Designing a minibinder against CheX

The target is chemotaxis protein CheX from Pontibacillus yanchengensis.

Target sequence: MASNQSVKEILNGTIESVKAVIPFEIEIEKPSFQDKPLLHTDLGVLIGVKGDIQGRLVIEGSKESVGLIGERMFGMPLEGEMLESFTGELANMIVGQLATIVSQRDVDIDITPPTLMDSINLFSQNEKALCVPVSLENQQSLQMTLLLED

Starting binder sequence: SEEEKREIKKRAKLFLRIMIRMVKRKMDPRNRDNGKPPSRKEIKKVVKDIFKSFDDLYVYMRDKLEQAGDDDEDDDEFRIFFRLFEEAKSQ

Backbone model:
């Protein structure tokens, strides 16, 4: 059973991690709860969350949005298999930063290594979803979704 | 400048991790038709095909990492990968 403090800590930690990893200014939109989140992903990352929170963290975006991030970090356009591979490394950076942030907080939360999503049924009848849109440059976006188990 | 060297090193590490991840995906038995780990010859072909367009960048990045005197845990994985790449080029 998740506490409000633990949910706040993982959410804020994820926001801090994404801000630290992405090499340009981003805007964090208002979080909203959804009963059946619509997950549209060209490229996505699944992260397990254990401890004071039982759930999953999903970070997803279009190829265009992830490509923007990759081009800024890498210094050249990324396509096809390289873009997919970059998505995995972006996930590793975000999870690594998140793990560091969480370890510095007084919470009992453990996170798993990231898994790239190709086509996964993420919906559960009993999960609540806390969705946080993230605005990037050029009208691109990411969405962060925290799927909480009972 | 020191800041420029640090940024070049960051980009070099990112490039190498991207390439290593691509190789690891092709080496995974679950992603192969025969379900078996690749032979060393197959690994060399995969590495060569992936790096075909990035040879100059690879040499530049390898040299920058060696000059920096890497001492983090990624260093061992990079050295294994550098050896595979050099073997693939020398065939």
């Amino acid at each position: 059973m998740a506490s409000n403090q633990s949910v706040k800590e993982i959410l804020n930690g994820t926001i801090e991690s994404v801000k630290a990893v992405i090499p340009f200014e981003i805007e964090i939109e208002k979080p909203s709860f959804q009963d059946k989140p619509l997950l549209h992903t060209d490229l996505g990352v699944l992260i397990g969350v254990k401890g004071d929170i039982q759930g999953r963290l999903v970070i997803e975006g279009s190829k265009e949005s992830v490509g923007l991030i990759g081009e800024r970090m890498f210094g050249m356009p990324l396509e096809g298999e390289m873009l997919e591979s970059f998505t995995g490394e972006l996930a590793n950076m975000i999870v690594g930063q998140l793990a560091t942030i969480v370890s510095q907080r007084d919470v009992d939360i453990d996170i798993t290594p990231p898994t790239l999503m190709d086509s996964i049924n993420l919906f559960s009848q009993n999960e609540k979803a806390l969705c946080v849109p993230v605005s990037l440059e050029n009208q691109q976006s990411l969405q962060m979704t925290l799927l909480l188990e009972d | 400048s020191e800041e420029e060297k640090r940024e070049i090193k960051k980009r070099a590490k990112l490039f190498l991790r991207i390439m290593i991840r691509m190789v690891k995906r092709k080496m995974d038995p679950r992603n192969r038709d025969n379900g078996k780990p690749p032979s060393r010859k197959e690994i060399k072909k995969v590495v060569k095909d992936i790096f075909k367009s990035f040879d100059d960048l690879y040499v530049y990045m390898r040299d920058k990492l060696e000059q920096a005197g890497d001492d983090d845990e990624d260093d061992d994985e990079f050295r294994i990968f550098f050896r595979l790449f050099e073997e693939a080029k020398s065939q």

All structures and outcomes described here are computed predictions, and none comes from an experiment.

1. Does predicted binding go up, go down or stay flat after R11I + F15Y + R21K? Down. In the starting binder's first helix, Arg11 grazes the target, Phe15 rests against target Phe74, and Arg21 forms a salt bridge with target Glu89. The new design cannot be placed reliably on the target, and no single substitution can be blamed. The starting binder remains the current lead.

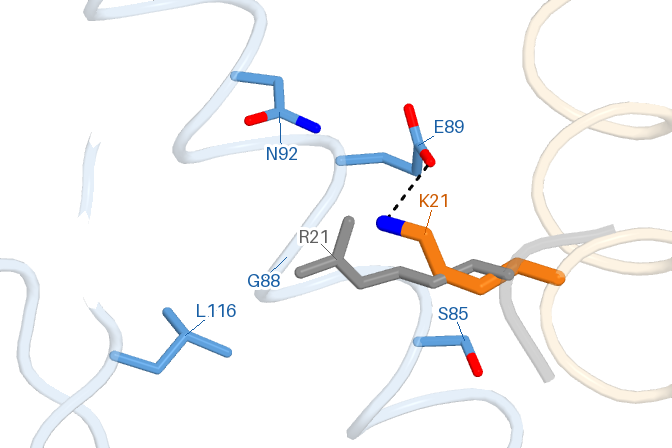
R21K, with the old side chain in gray, the new one in orange, and target residues including Ser85, Gly88 and Glu89 in blue. Here and below, any dashes link polar atoms that lie close in one sampled model; the text follows the consensus of the predictions, so the two can differ.

2. Does L57Q leave predicted binding intact? Yes, essentially untouched. Leu57, in the binder's second helix, lies against target Met76. The modelled position of the new design is uncertain, so its contacts cannot explain why polar glutamine is tolerated. The current lead keeps Leu57.

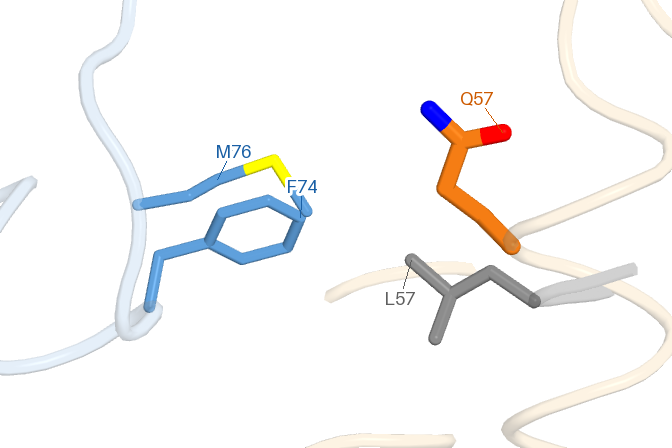
L57Q, overlaid on the earlier design's pose, with target Phe74 and Met76.

3. Is K26H expected to favour binding or disfavour it? Neither, it seems. Lys26, in the binder's first helix, forms a salt bridge with target Glu81. Histidine instead leans on that glutamate and hydrogen-bonds to it, which may be a roughly even exchange. The substitution is not kept.

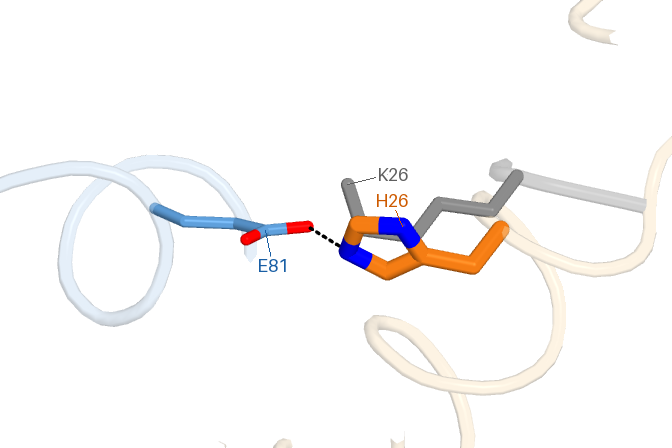
K26H beside target Glu81.

4. Does R11L compromise recognition of the target? No, predicted recognition improves. Binder Arg11 only skims the target from Arg72 to Gly75, whereas leucine settles against target Met73 and Phe74. A nonpolar side chain probably suits this oily patch better than a charged one. This design becomes the current lead.

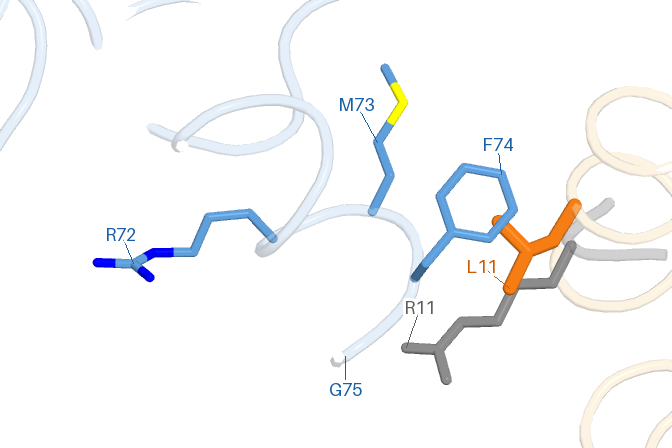
R11L with target Arg72, Met73, Phe74 and Gly75.

5. Up, down or flat: where does modelled binding go after F15V + I18R? Far down. Binder Phe15 and Ile18 both touch target Phe74 and Met82, and the isoleucine also reaches target Ser85, Phe86 and Glu89. No dependable arrangement emerges for the new design. Shrinking one first-helix side chain and putting a long, charged one nearby may disrupt this largely nonpolar packing. Neither substitution is kept.

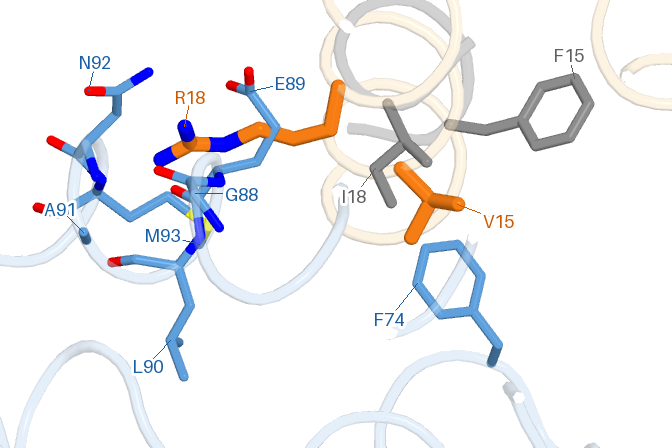
F15V + I18R, overlaid on the earlier design's pose, with target Phe74, Glu89 and Met93.

6. Does predicted binding survive R21Q intact? No, it is severely impaired. Binder Arg21 runs along target Ser85 and Gly88 and pairs its positive charge with target Glu89. Shorter, neutral glutamine cannot make that salt bridge, a likely cause of the loss, though the new contacts are unresolved. The current lead stands.

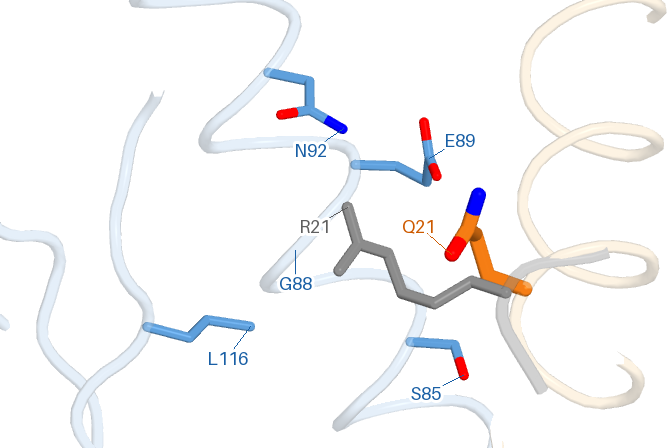
R21Q near target Ser85, Gly88 and Glu89.

7. Does L14I + F15Y + M61F favour binding or disfavour it? Disfavours it, by prediction. In the binder's first helix, Ile14 keeps leucine's contacts with target Phe74 and Met93 but trades Glu89 for Met73, while Tyr15 trades target Met82 for Met76. In the second helix, Met61 brushes target Phe74, and Phe61 finds no lasting partner. Binder Leu11 also loses target Phe74, so the combination may unsettle nearby packing. It is dropped.

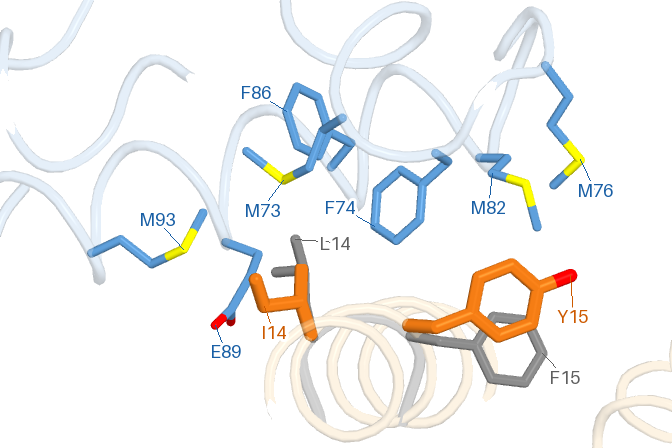
L14I + F15Y among target Met73, Phe74, Met76, Met82 and Met93.

8. Does R21K compromise recognition of the target? Yes, modelled recognition suffers, and the current lead keeps Arg21. Lysine preserves the charge that pairs with target Glu89, yet the design has no clear placement. Since glutamine costs more, charge probably matters, while arginine's longer reach and flat, hydrogen-bonding tip may supply something extra.

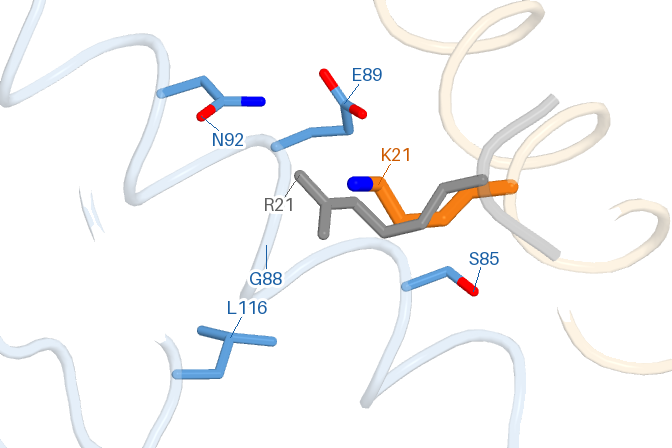
R21K with target Ser85, Gly88, Glu89 and Asn92.

9. Is predicted binding up, down or flat after M22E? Sharply down. Met22, in the binder's first helix, nestles against target Glu81, Met82 and Ser85. Glutamate would bring negative charge beside target Glu81 and give up nonpolar contact with Met82, a plausible explanation in the absence of a trustworthy structure. The substitution is discarded.

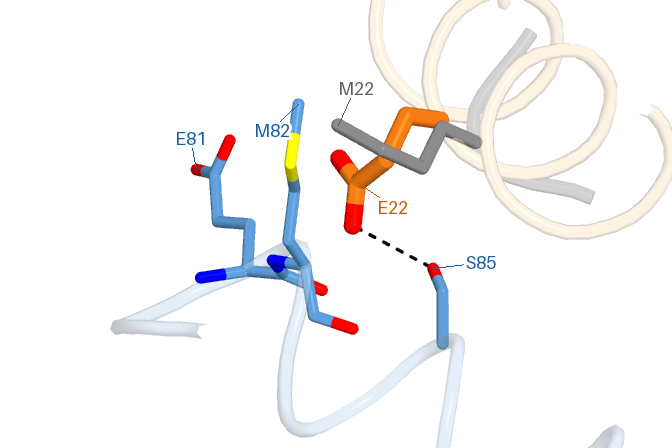
M22E beside target Glu81, Met82 and Ser85.

10. Does K26R + F54Y + V59E leave binding intact? Yes, and it is predicted to improve it. Binder Arg26 retains lysine's salt bridge with target Glu81. In the binder's second helix, Tyr54 meets target Met82 just as phenylalanine does, and neither Val59 nor Glu59 holds a contact with the target. These contacts do not explain the gain, and no one substitution can claim it. All three enter the current lead.

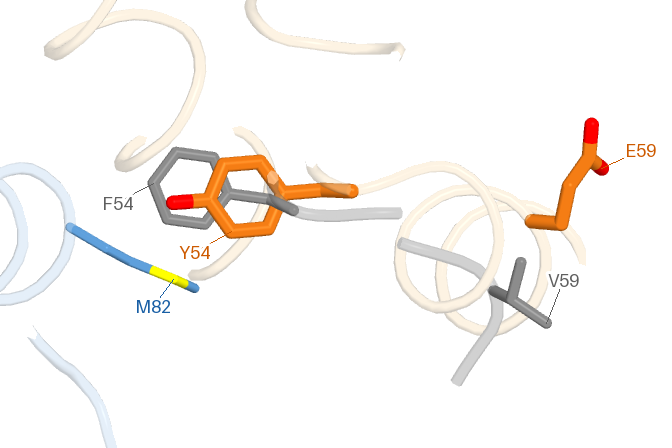
F54Y + V59E, shown with target Met82.

11. Does I50V favour predicted binding or disfavour it? Apparently neither. Ile50, in the binder's second helix, only just reaches target Glu81, and the smaller valine makes no consistent contact. Binder Leu11 also slips off target Met73, at no evident cost. The current lead keeps Ile50.

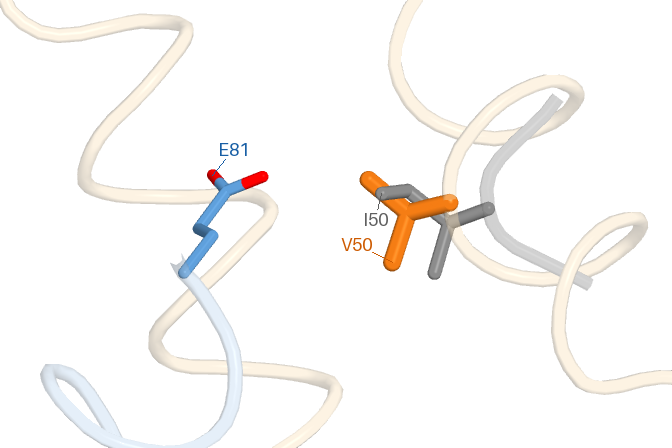
I50V, shown with target Glu81.

12. Does M22Y + L57Q compromise recognition of the target? No, computed recognition improves. Binder Tyr22 keeps methionine's packing against target Glu81 and Met82, adding a hydrogen bond to Glu81 and a backbone hydrogen bond with Ser85. Binder Gln57, like leucine, touches target Met76. Binder Tyr54 now reaches target Met76 and Leu78 and hydrogen-bonds to the backbone of target Glu79. Because L57Q alone is neutral in design 2, M22Y is the likelier contributor, though the surrounding sequence differs. Both substitutions join the current lead.

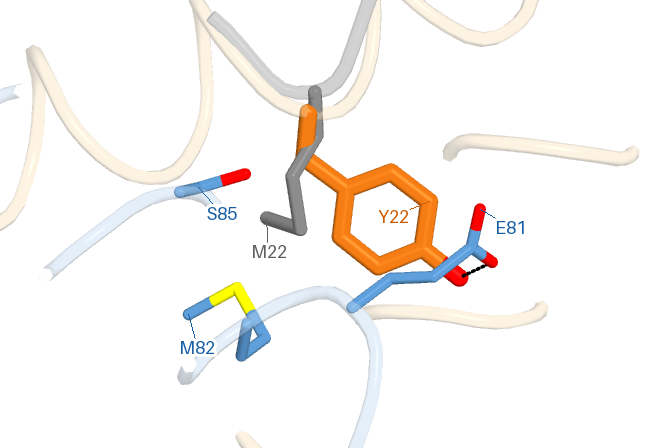
M22Y with target Glu81, Met82 and Ser85.

13. Up, down or flat: what is expected of binding after L11M + F15L? Steeply down. Binder Leu11 covers target Met73 and Phe74, and binder Phe15 spans target Phe74 and Met82. Both replacements are nonpolar, yet no convincing complex is predicted, which suggests that shape matters as well as oiliness. The current lead is unchanged.

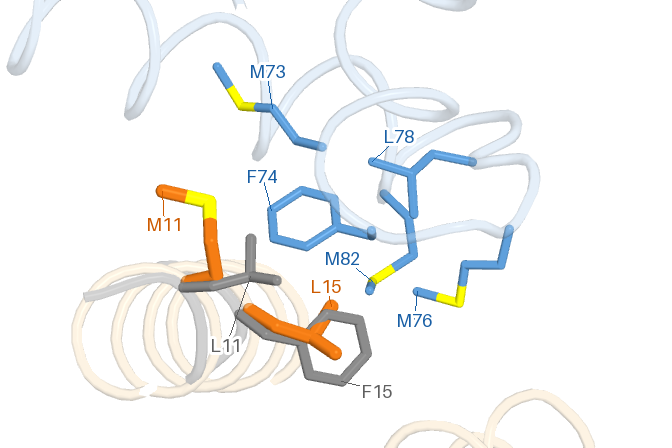
L11M + F15L near target Met73, Phe74 and Met82.

14. Does L11F + F15Y + R17H leave modelled binding intact? No, it impairs it greatly. Binder Phe11 touches target Met73 but lacks leucine's contact with Phe74, while binder Tyr15 adds target Leu78 to Phe74 and Met82. Arg17, also in the binder's first helix, has a salt bridge with target Glu89, but His17 finds no stable partner. Binder Arg21 also leaves target Ser85 and Gly88. These losses may outweigh the new contacts, and none of the substitutions is kept.

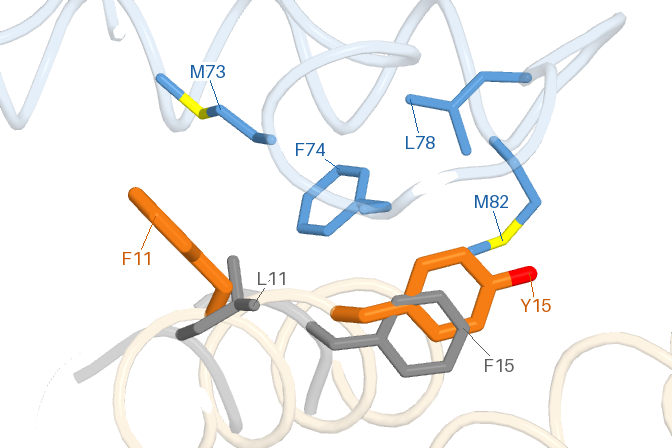
L11F + F15Y with target Met73, Phe74, Leu78 and Met82.

15. Is Q57P predicted to favour binding or disfavour it? Disfavours it strongly. Binder Gln57 rests on target Met76, while the proline design cannot be positioned with any certainty. Leucine and glutamine are both tolerated here, so proline, which lacks a backbone hydrogen-bond donor, probably distorts the second helix. Gln57 stays.

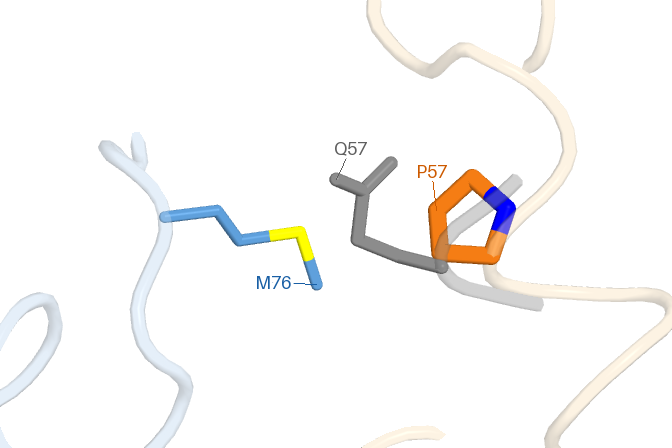
Q57P beside target Met76.

16. Does I18T compromise recognition of the target? No, recognition is predicted to improve. Binder Thr18 keeps isoleucine's contacts with target Met82, Ser85 and Phe86 but gives up Phe74 and Glu89. Binder Lys10 gains target Met93, and binder Leu14 gains target Met73 and Phe86, although binder Arg17 loses its salt bridge. The smaller side chain may let the first helix seat more snugly. This design becomes the current lead.

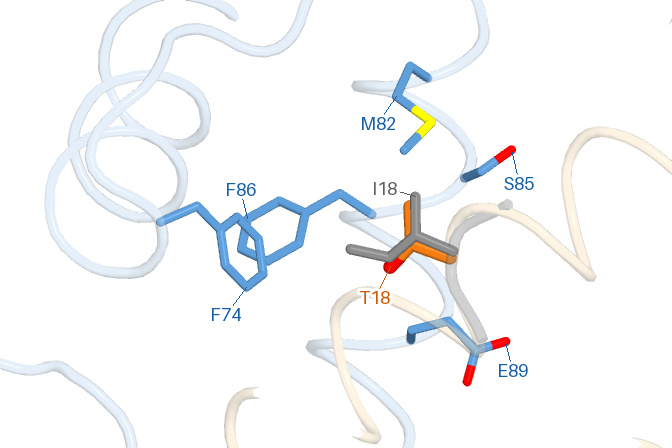
I18T among target Phe74, Met82, Ser85, Phe86 and Glu89.

17. Does computed binding go up, go down or stay flat after F15L? Down, by a wide margin. Binder Leu15 still touches target Phe74 but lacks phenylalanine's contact with Met82. Binder Lys10 loses target Met93, binder Leu11 loses target Phe74, and binder Gln57 loses a hydrogen bond to that residue's backbone. The aromatic ring seems to steady the surrounding interface, and the current lead keeps it.

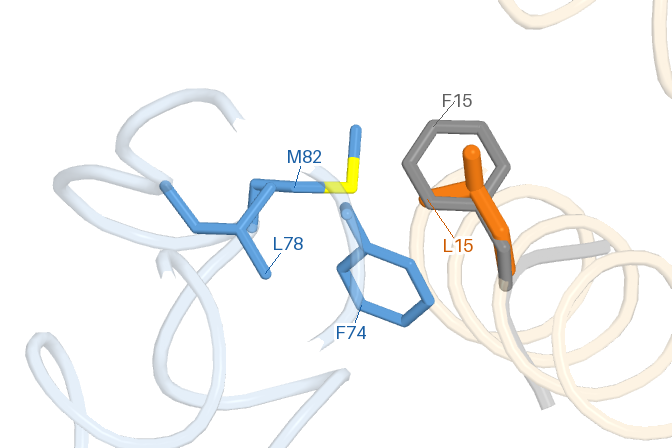
F15L with target Phe74, Leu78 and Met82.

The best design overall is design 16, which carries R11L + I18T + M22Y + K26R + F54Y + L57Q + V59E. It is predicted to bind far better than the starting binder, and its interface is modelled with confidence.

Final binder sequence: SEEEKREIKKLAKLFLRTMIRYVKRRMDPRNRDNGKPPSRKEIKKVVKDIFKSYDDQYEYMRDKLEQAGDDDEDDDEFRIFFRLFEEAKSQ

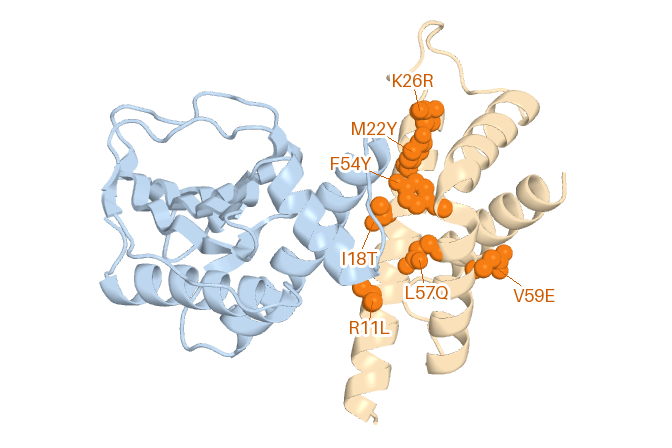
The whole final complex, with the target in pale blue, the binder in pale orange, and side chains that differ from the start as orange spheres.

Against this target, the predictions favour a first helix that covers the nonpolar patch of target Met73, Phe74, Met82, Phe86 and Met93. Binder Leu11, Leu14 and Phe15 do much of this, with compact threonine preferred to isoleucine at position 18. Every design that replaces Phe15 fares worse, though only leucine is tested alone.

Further along that helix, they favour positive charges facing the target's glutamates: binder Arg21 with target Glu89, binder Arg25 (never varied) with target Glu84, and binder Arg26 with target Glu81. Position 21 prefers arginine even to lysine, whereas position 26 is more forgiving. Binder Tyr22 lies against target Glu81 and Met82, although its hydrogen bonds do not appear in the final complex. From the second helix, binder Tyr54 and Gln57 cover the target loop around Met76. Both tyrosines arrive with other substitutions, so their individual worth is less certain.

The predictions argue against removing the binder's positive charge at 21, shrinking the side chain at 15, placing an acid at 22 or putting proline at 57. A long, charged side chain at 18 is also suspect, though it is never tested alone.